The target was a DUF5666 domain-containing protein from Kocuria.

Target sequence: MQEAQDEGTEAAAAMLNETVTFENEVTEVHGPNLFTVGDEDTPVVGFDAAAAGLEDGDRVEVTGTVRQIVLTDTEAWGGFDFDQDENNYLVERELDLGVVAENVQAVPEE

Starting nanobody, numbered sequentially along the chain: DVQLQASGGGSVQAGGSLRLSCVASQNIPYFLNMGWYRQVPGSQRERVALIGIRRIDYAGSVEGRFTISRDNAKNSIYLQMNNLKPEDSAVYYCRAVGSNDYWGQGTQVTVSS

The predicted pose of the binder on its target:
């Protein structure tokens, strides 16, 4: 995920529509359909982090599908009821990569 | 599939104590949040205590009297309930939250005045 953004468009395209699993820290919960993780504030969509009790700084493992944020692509993005704050954030991230979540779980501490 | 089993309810006089237990069949370390809710007939379930990855949260009505804890090795969470009041009478349910939302069977708590 992070490596794709560092290596540019070619690496990012290779990850499009792939299911990935990665660990990172929550950086912000924007609403019931959107939270961000890691130094790049990678958008994770389709999981209600607030209802699950997630907060900034929580370390999570995310499994999901990598997609380019294209808000007019209703097949990829039209199934979510984004609130105003979520929409405003995603407009700022148009064409960046995001993750449509399939699973979010804690990373157990030793 | 995860199964949750709540136990430890019973009848007690006001001022008494009870300890509830909730045993999960698996996955306690991986849940994002676990906790206890309670319900009286005719009302919605209300949050009592939650234990998340880094933080614990209590309903104001129980703060200072109830303590939630987690034992990952036993796949269990607990609710120590002290200084019980008649208004604490309810069915108590445990919940585990991840990508799925799991609820246990209830355990009845009855507090007599």
């Amino acid at each position: 995920m992070q490596e794709a953004q560092d290596e540019g468009t070619e690496a990012a395209a290779a990850m499009l529509n792939e299911t990935v699993t990665f660990e990172n820290e929550v950086t912000e919960v924007h609403g019931p359909n959107l939270f961000t993780v890691g130094d790049e504030d990678t958008p994770v969509v389709g999981f209600d982090a607030a209802a699950a009790g997630l907060e900034d700084g929580d370390r999570v493992e995310v499994t999901g599908t990598v997609r380019q944020i294209v808000l007019t692509d209703t097949e990829a993005w039209g199934g979510f009821d984004f609130d105003q704050d979520e929409n405003n954030y995603l407009v700022e991230r148009e064409l960046d990569l995001g993750v449509v979540a399939e699973n979010v779980q804690a990373v157990p501490e030793e | 599939d995860v199964q949750l089993q709540a136990s430890g309810g019973g009848s007690v006089q006001a001022g008494g104590s009870l300890r509830l237990s909730c045993v999960a069949s698996q996955n306690i370390p991986y849940f994002l949040n676990m906790g206890w809710y309670r319900q009286v007939p005719g009302s919605q379930r209300e949050r009592v205590a939650l234990i998340g990855i880094r933080r614990i949260d209590y309903a104001g009505s129980v703060e200072g009297r109830f303590t939630i804890s987690r034992d990952n090795a036993k796949n269990s969470i607990y609710l120590q309930m002290n200084n019980l009041k008649p208004e604490d009478s309810a069915v108590y349910y445990c919940r585990a939250v991840g990508s799925n939302d799991y609820w246990g069977q209830g355990t009845q708590v009855t507090v007599s005045s």

All structures and outcomes below were computed, and none was tested in the laboratory.

## Design 1: G98L

In the starting nanobody, the first baseline, Gly98 of CDR3 only grazed the target's Phe47 and Val104. With leucine there, the design ranked far lower. It had no reliable pose, perhaps because this position left little room for a side chain.

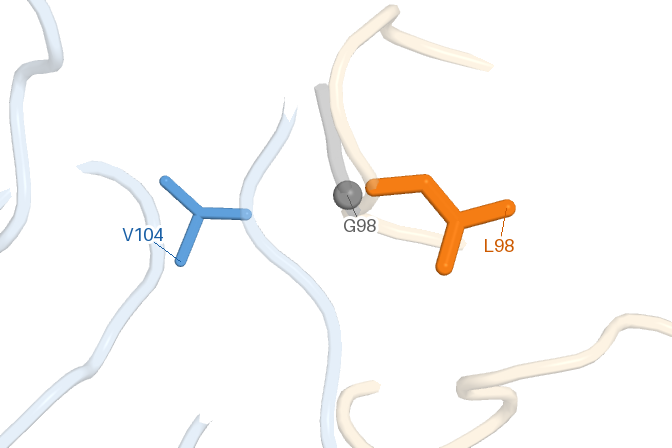
G98L overlaid on the baseline pose near Val104, with the old residue gray, the new one orange and the target blue. Here and below, any dashes link polar atoms that lie close in one sampled model; some don't hold up in repeat predictions, and the text doesn't count them.

## Design 2: Y30N

Tyr30 in CDR1 lay against the target's Gln105 and Pro108, and its backbone hydrogen-bonded to that of Ala106. Asparagine was predicted to bind much worse. Its placement was uncertain, and losing the ring's broad packing surface may have contributed.

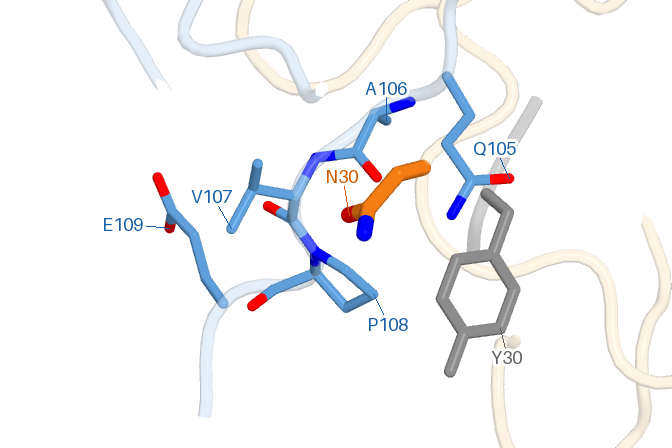
Y30N overlaid on the baseline pose beside target residues Gln105, Ala106 and Pro108.

## Design 3: G98K

Lysine replaced Gly98 and its faint contact with the target's Phe47 and Val104. This design ranked far below the baseline and had no dependable pose. Since greasy and charged replacements fared alike, glycine's small size or backbone freedom probably mattered.

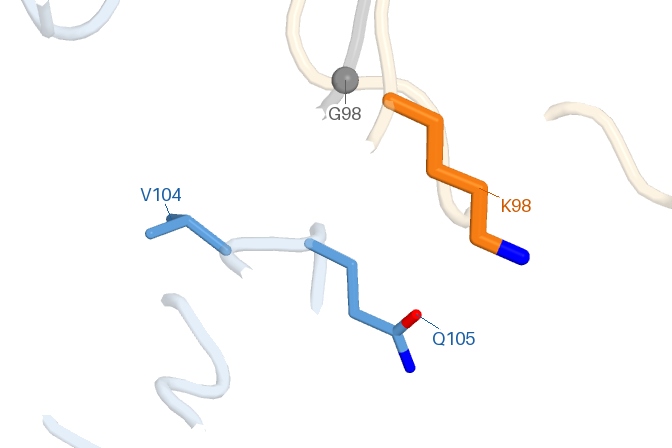
G98K overlaid on the baseline pose near the target's Val104 and Gln105.

## Design 4: P29Y and Y30V

Two CDR1 residues changed together: Pro29, which rested on the target's Pro108, and Tyr30, which touched both Gln105 and Pro108. The pair ranked lower. Tyr29 still met Pro108, while Val30 kept Gln105 and the backbone bond to Ala106 but no longer reached Pro108. That lost packing was a plausible cost, though neither substitution was tested alone.

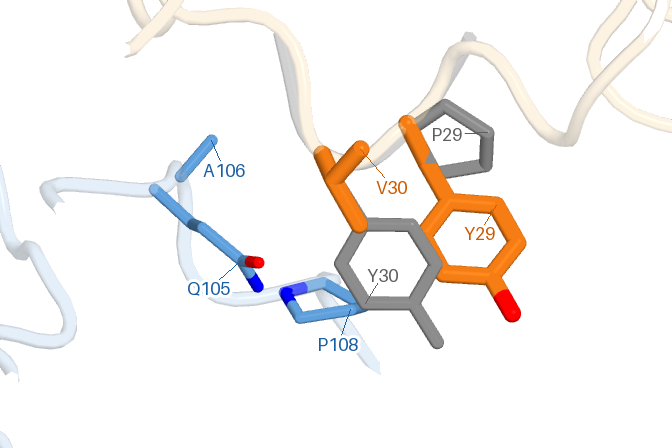
P29Y and Y30V with the target's Gln105, Ala106 and Pro108.

## Design 5: S99I

Ser99 in CDR3 hydrogen-bonded to the target's Asn103 and the backbone of Val104. Changing it to isoleucine made predicted binding much worse. No trustworthy pose emerged; isoleucine may have given up the hydroxyl's bonds without fitting well enough to compensate.

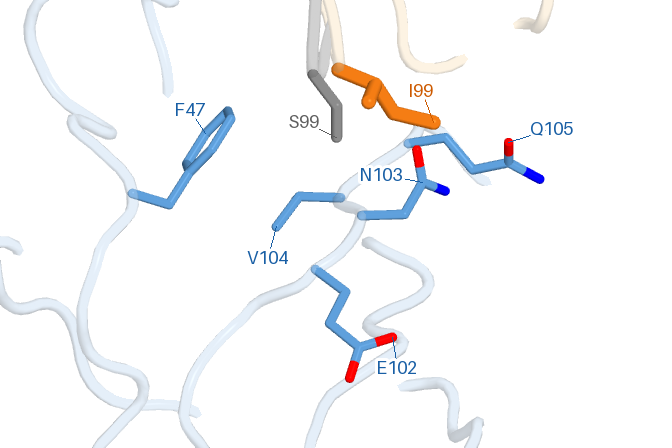
S99I overlaid on the baseline pose near the target's Phe47, Asn103 and Val104.

## Design 6: N33F

Asn33 in CDR1 brushed the target's Ala52, in a helix, and the adjoining Gly53. The phenylalanine design ranked far lower. It could not be placed with confidence, possibly because a rigid ring crowded this stretch of target backbone.

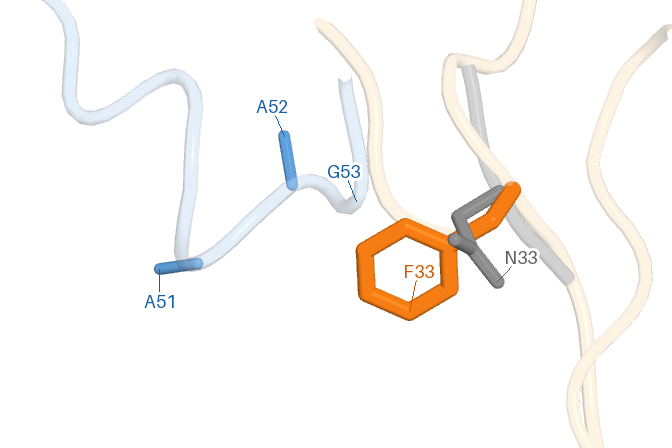
N33F overlaid on the baseline pose beside the target's Ala51, Ala52 and Gly53.

## Design 7: F31W

Phe31 in CDR1 made only glancing contact with the target's Ala106. Enlarging it to tryptophan was predicted to make binding much worse, and left the pose uncertain. So small a contact did not explain the drop, although phenylalanine may have helped shape the loop.

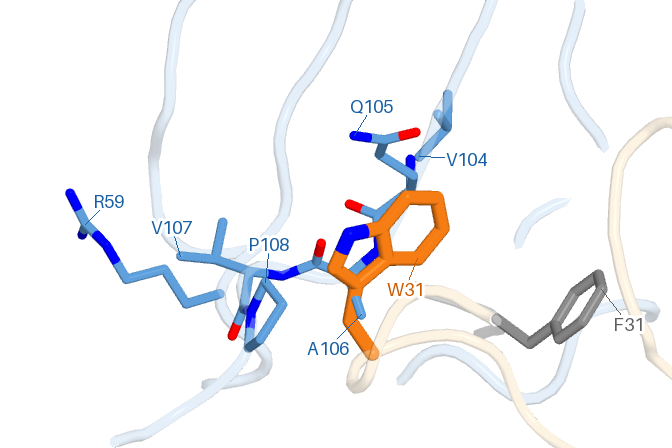
F31W overlaid on the baseline pose near the target's Gln105, Ala106 and Val107.

## Design 8: Y30F

This substitution removed only the hydroxyl of Tyr30, the residue lying across the target's Gln105 and Pro108. The design ranked far lower, with no reliable pose. The contacts offered no explanation, since tyrosine's hydrogen bond to Ala106 used backbone atoms that phenylalanine also has.

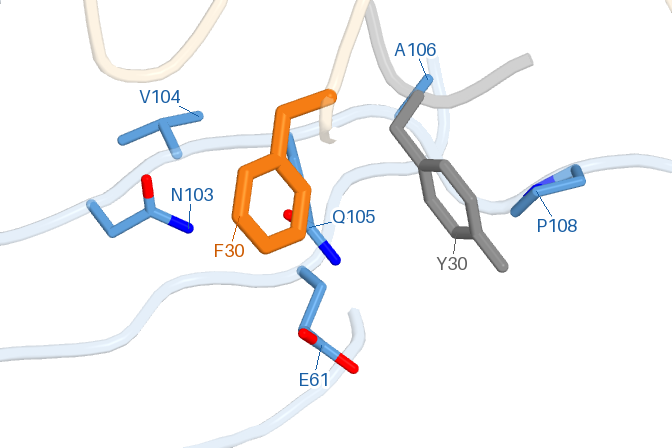
Y30F overlaid on the baseline pose near the target's Glu61, Gln105 and Pro108.

## Design 9: N33Y

Tyrosine took the place of Asn33, which scarcely met the target's Ala52 and Gly53. Predicted binding was worse and the pose doubtful. The drop was smaller than with phenylalanine, but both results suggested that a ring fitted poorly here.

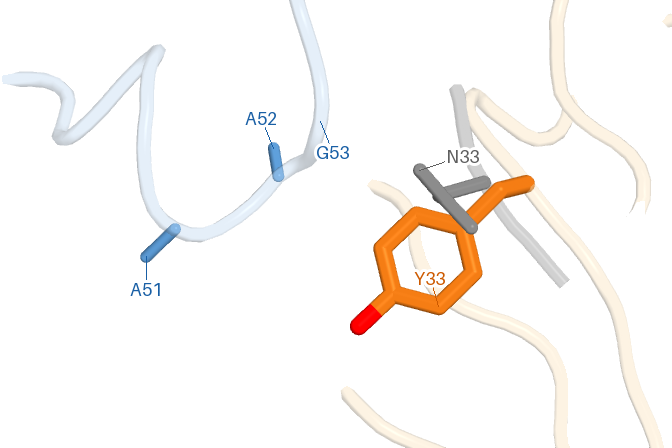
N33Y beside the target's Ala51, Ala52 and Gly53.

## Design 10: P29L and Y30R

Leucine and arginine replaced Pro29 and Tyr30, which together covered the target's Pro108 and Gln105. The design ranked below the baseline. Leu29 still touched Pro108. Arg30 kept tyrosine's contacts, added a salt bridge to Glu61 and made a further hydrogen bond to the Ala106 backbone. These gains left the decline unexplained, and it could not be assigned to either substitution.

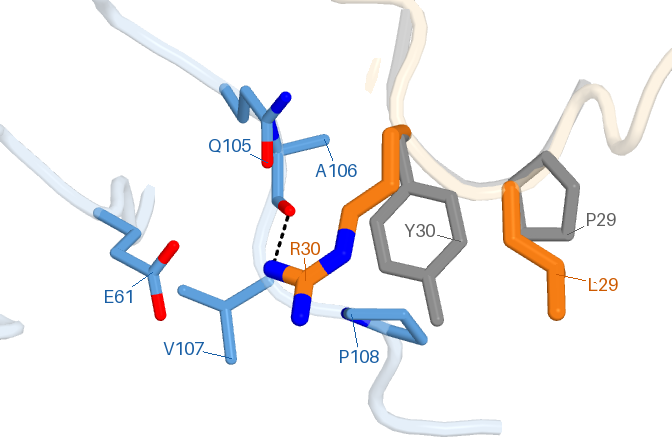
P29L and Y30R with the target's Glu61, Gln105, Ala106 and Pro108.

## Design 11: L32H

Leu32 in CDR1 nestled among the target's Phe47, Leu54, Val104, Gln105 and Ala106. With histidine, the nanobody was predicted to bind far worse. No credible pose was found, probably because a polar ring is costly to bury in such a hydrophobic patch.

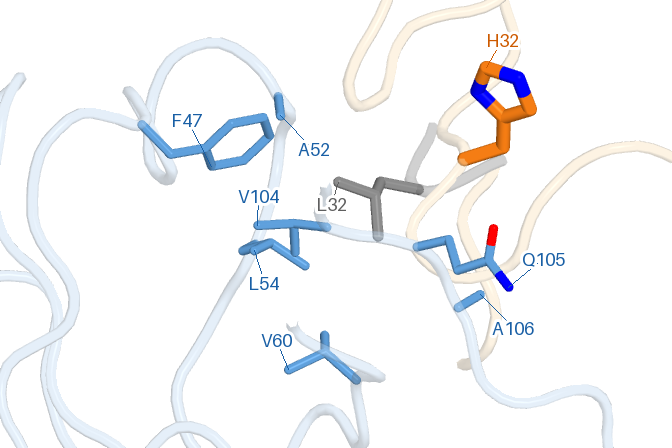
L32H overlaid on the baseline pose among the target's Phe47, Leu54, Val104 and Ala106.

## Design 12: R55Y and S99V

Arg55 in CDR2 formed a salt bridge with the target's Glu55, while Ser99 hydrogen-bonded to Asn103 and Val104. Substituting tyrosine and valine gave a much lower rank and an unresolved pose. The pair removed both a positive charge and serine's hydroxyl, and either loss could have been responsible.

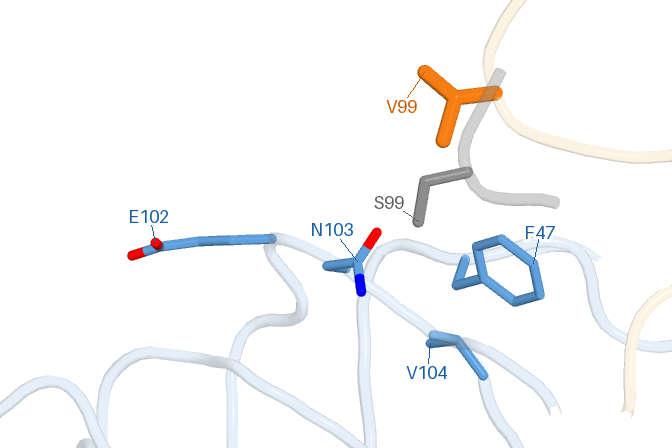
S99V overlaid on the baseline pose near the target's Phe47, Asn103 and Val104.

## Design 13: S99W

Tryptophan replaced Ser99, the hydrogen-bonding partner of the target's Asn103 and Val104. This design ranked far lower. Its pose was unreliable; the double ring may have been too bulky to settle against the target's strand.

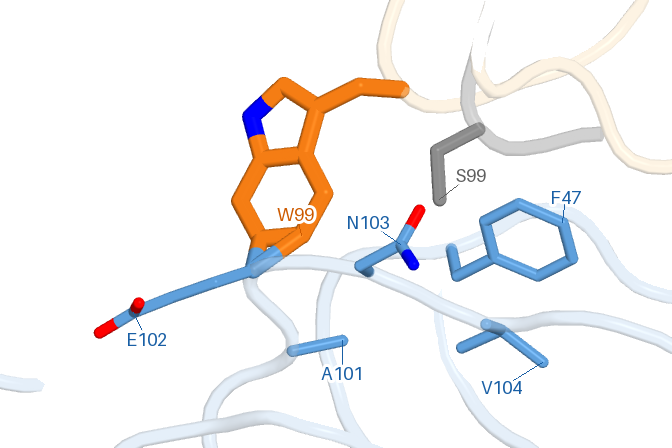
S99W near the target's Phe47 and the strand from Ala101 to Val104.

## Design 14: N33Q

Glutamine lengthened Asn33, which only skimmed the target's Ala52 and Gly53, by one methylene group. The design was predicted to bind better and became the baseline. Gln33 packed against Ala52, suggesting that a slender, flexible chain could close a gap that the aromatic rings had not suited.

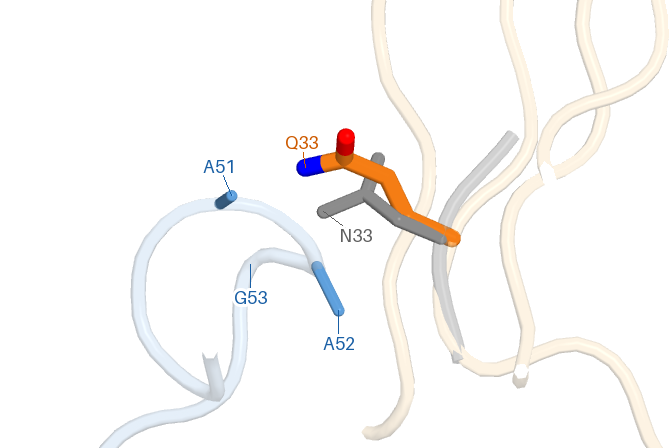
N33Q beside the target's Ala51, Ala52 and Gly53.

## Design 15: R54K

Arg54 in CDR2 hydrogen-bonded to the target's Asp56 backbone, lay on Gly57 and formed a salt bridge with Asp58. With lysine, the rank was about the same, so the baseline kept arginine. Lys54 made only a hydrogen bond to the Gly57 backbone, implying that this salt bridge contributed little. Exposed charge pairs often do, because water competes for them.

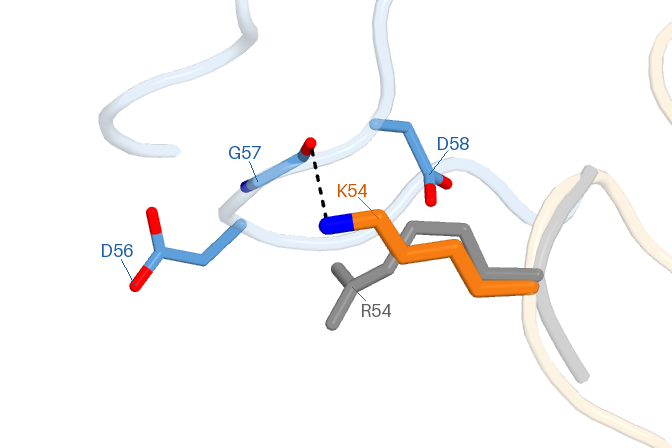
R54K with the target's Asp56, Gly57 and Asp58.

## Design 16: P29A

Pro29, resting on the target's Pro108, was changed to alanine, this time with Tyr30 intact. The design ranked higher and became the baseline, carrying N33Q with it. Ala29 still touched Pro108, and the binder's Ser99 lost some packing against Asn103, so the contacts did not explain the gain. Removing proline's backbone constraint may have let CDR1 settle more comfortably.

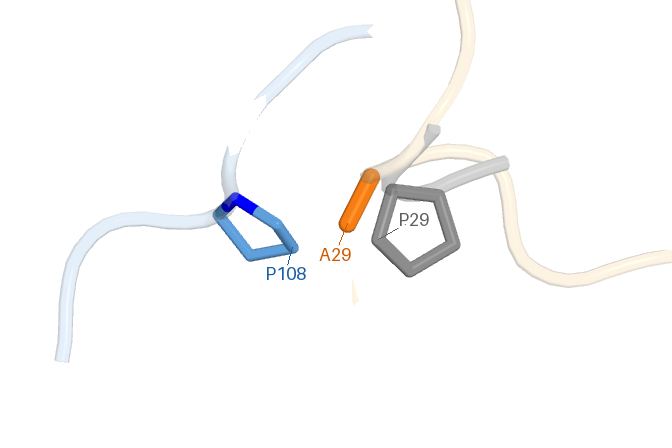
P29A beside the target's Pro108.

## Design 17: R54N and S99F

Asparagine replaced Arg54, which touched the target's Asp56, Gly57 and Asp58, and phenylalanine replaced Ser99, which hydrogen-bonded to Asn103 and Val104. Predicted binding was better, and both substitutions were kept.

Asn54 hydrogen-bonded to Asp58, while the binder's Arg55 gained a salt bridge to Asp58 and a hydrogen bond to the Gly53 backbone. Phe99 spread across the target's Phe47, Ala101, Glu102, Asn103 and Val104. A single flat ring may have fitted where branched side chains and tryptophan had not, although those were tried before N33Q and P29A. Neither new substitution could be credited alone.

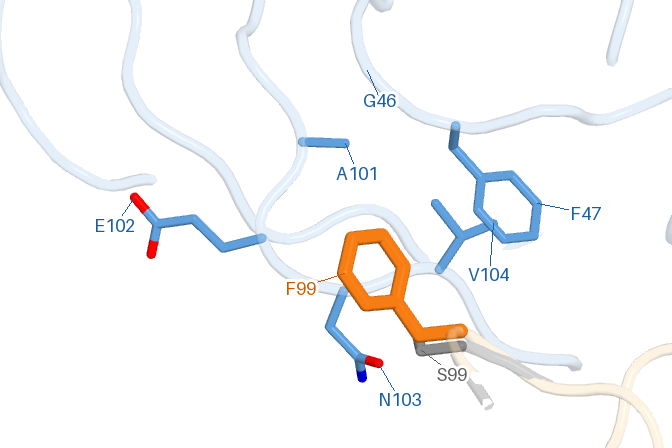
S99F against the target's Phe47 and the strand from Ala101 to Val104.

## What the predictions favored

The best design combined P29A, N33Q, R54N and S99F. It ranked far above the starting nanobody, and its interface was predicted with confidence.

Final sequence: DVQLQASGGGSVQAGGSLRLSCVASQNIAYFLQMGWYRQVPGSQRERVALIGINRIDYAGSVEGRFTISRDNAKNSIYLQMNNLKPEDSAVYYCRAVGFNDYWGQGTQVTVSS

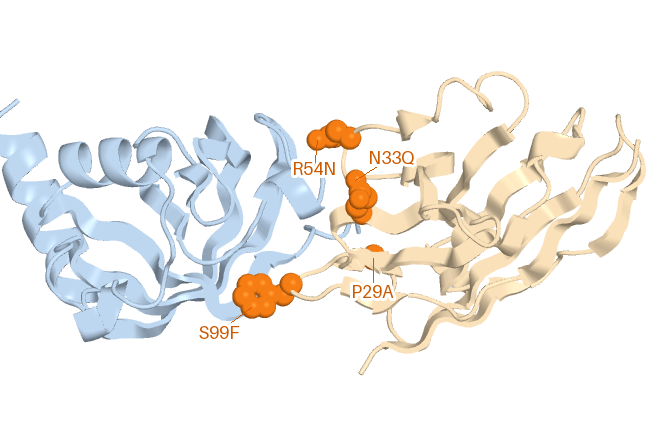
The final complex, with the target pale blue, the binder pale orange and the changed side chains as orange spheres.

The predictions favored hydrophobic packing around the target's Phe47, Leu54 and Val104, with the binder's Leu32 at the center and Phe99 along the strand. Tyr30 covered Gln105 and Pro108 and paired with the Ala106 backbone, with a small alanine beside it at position 29. The target's Ala52 suited a flexible glutamine at position 33, alongside Val97.

At the acidic edge, the favored arrangement had the binder's Arg55 bridging to Glu55 and Asp58, and Ile53 packing against Asp58 and Ala106. Position 54 appeared to need no charge, and a neutral hydrogen-bonding residue served there.

The predictions argued against replacing Tyr30, enlarging Phe31 or Gly98, and putting histidine at position 32. They also disfavored aromatic rings at position 33 and isoleucine or tryptophan at position 99, with valine there suspect from a paired substitution.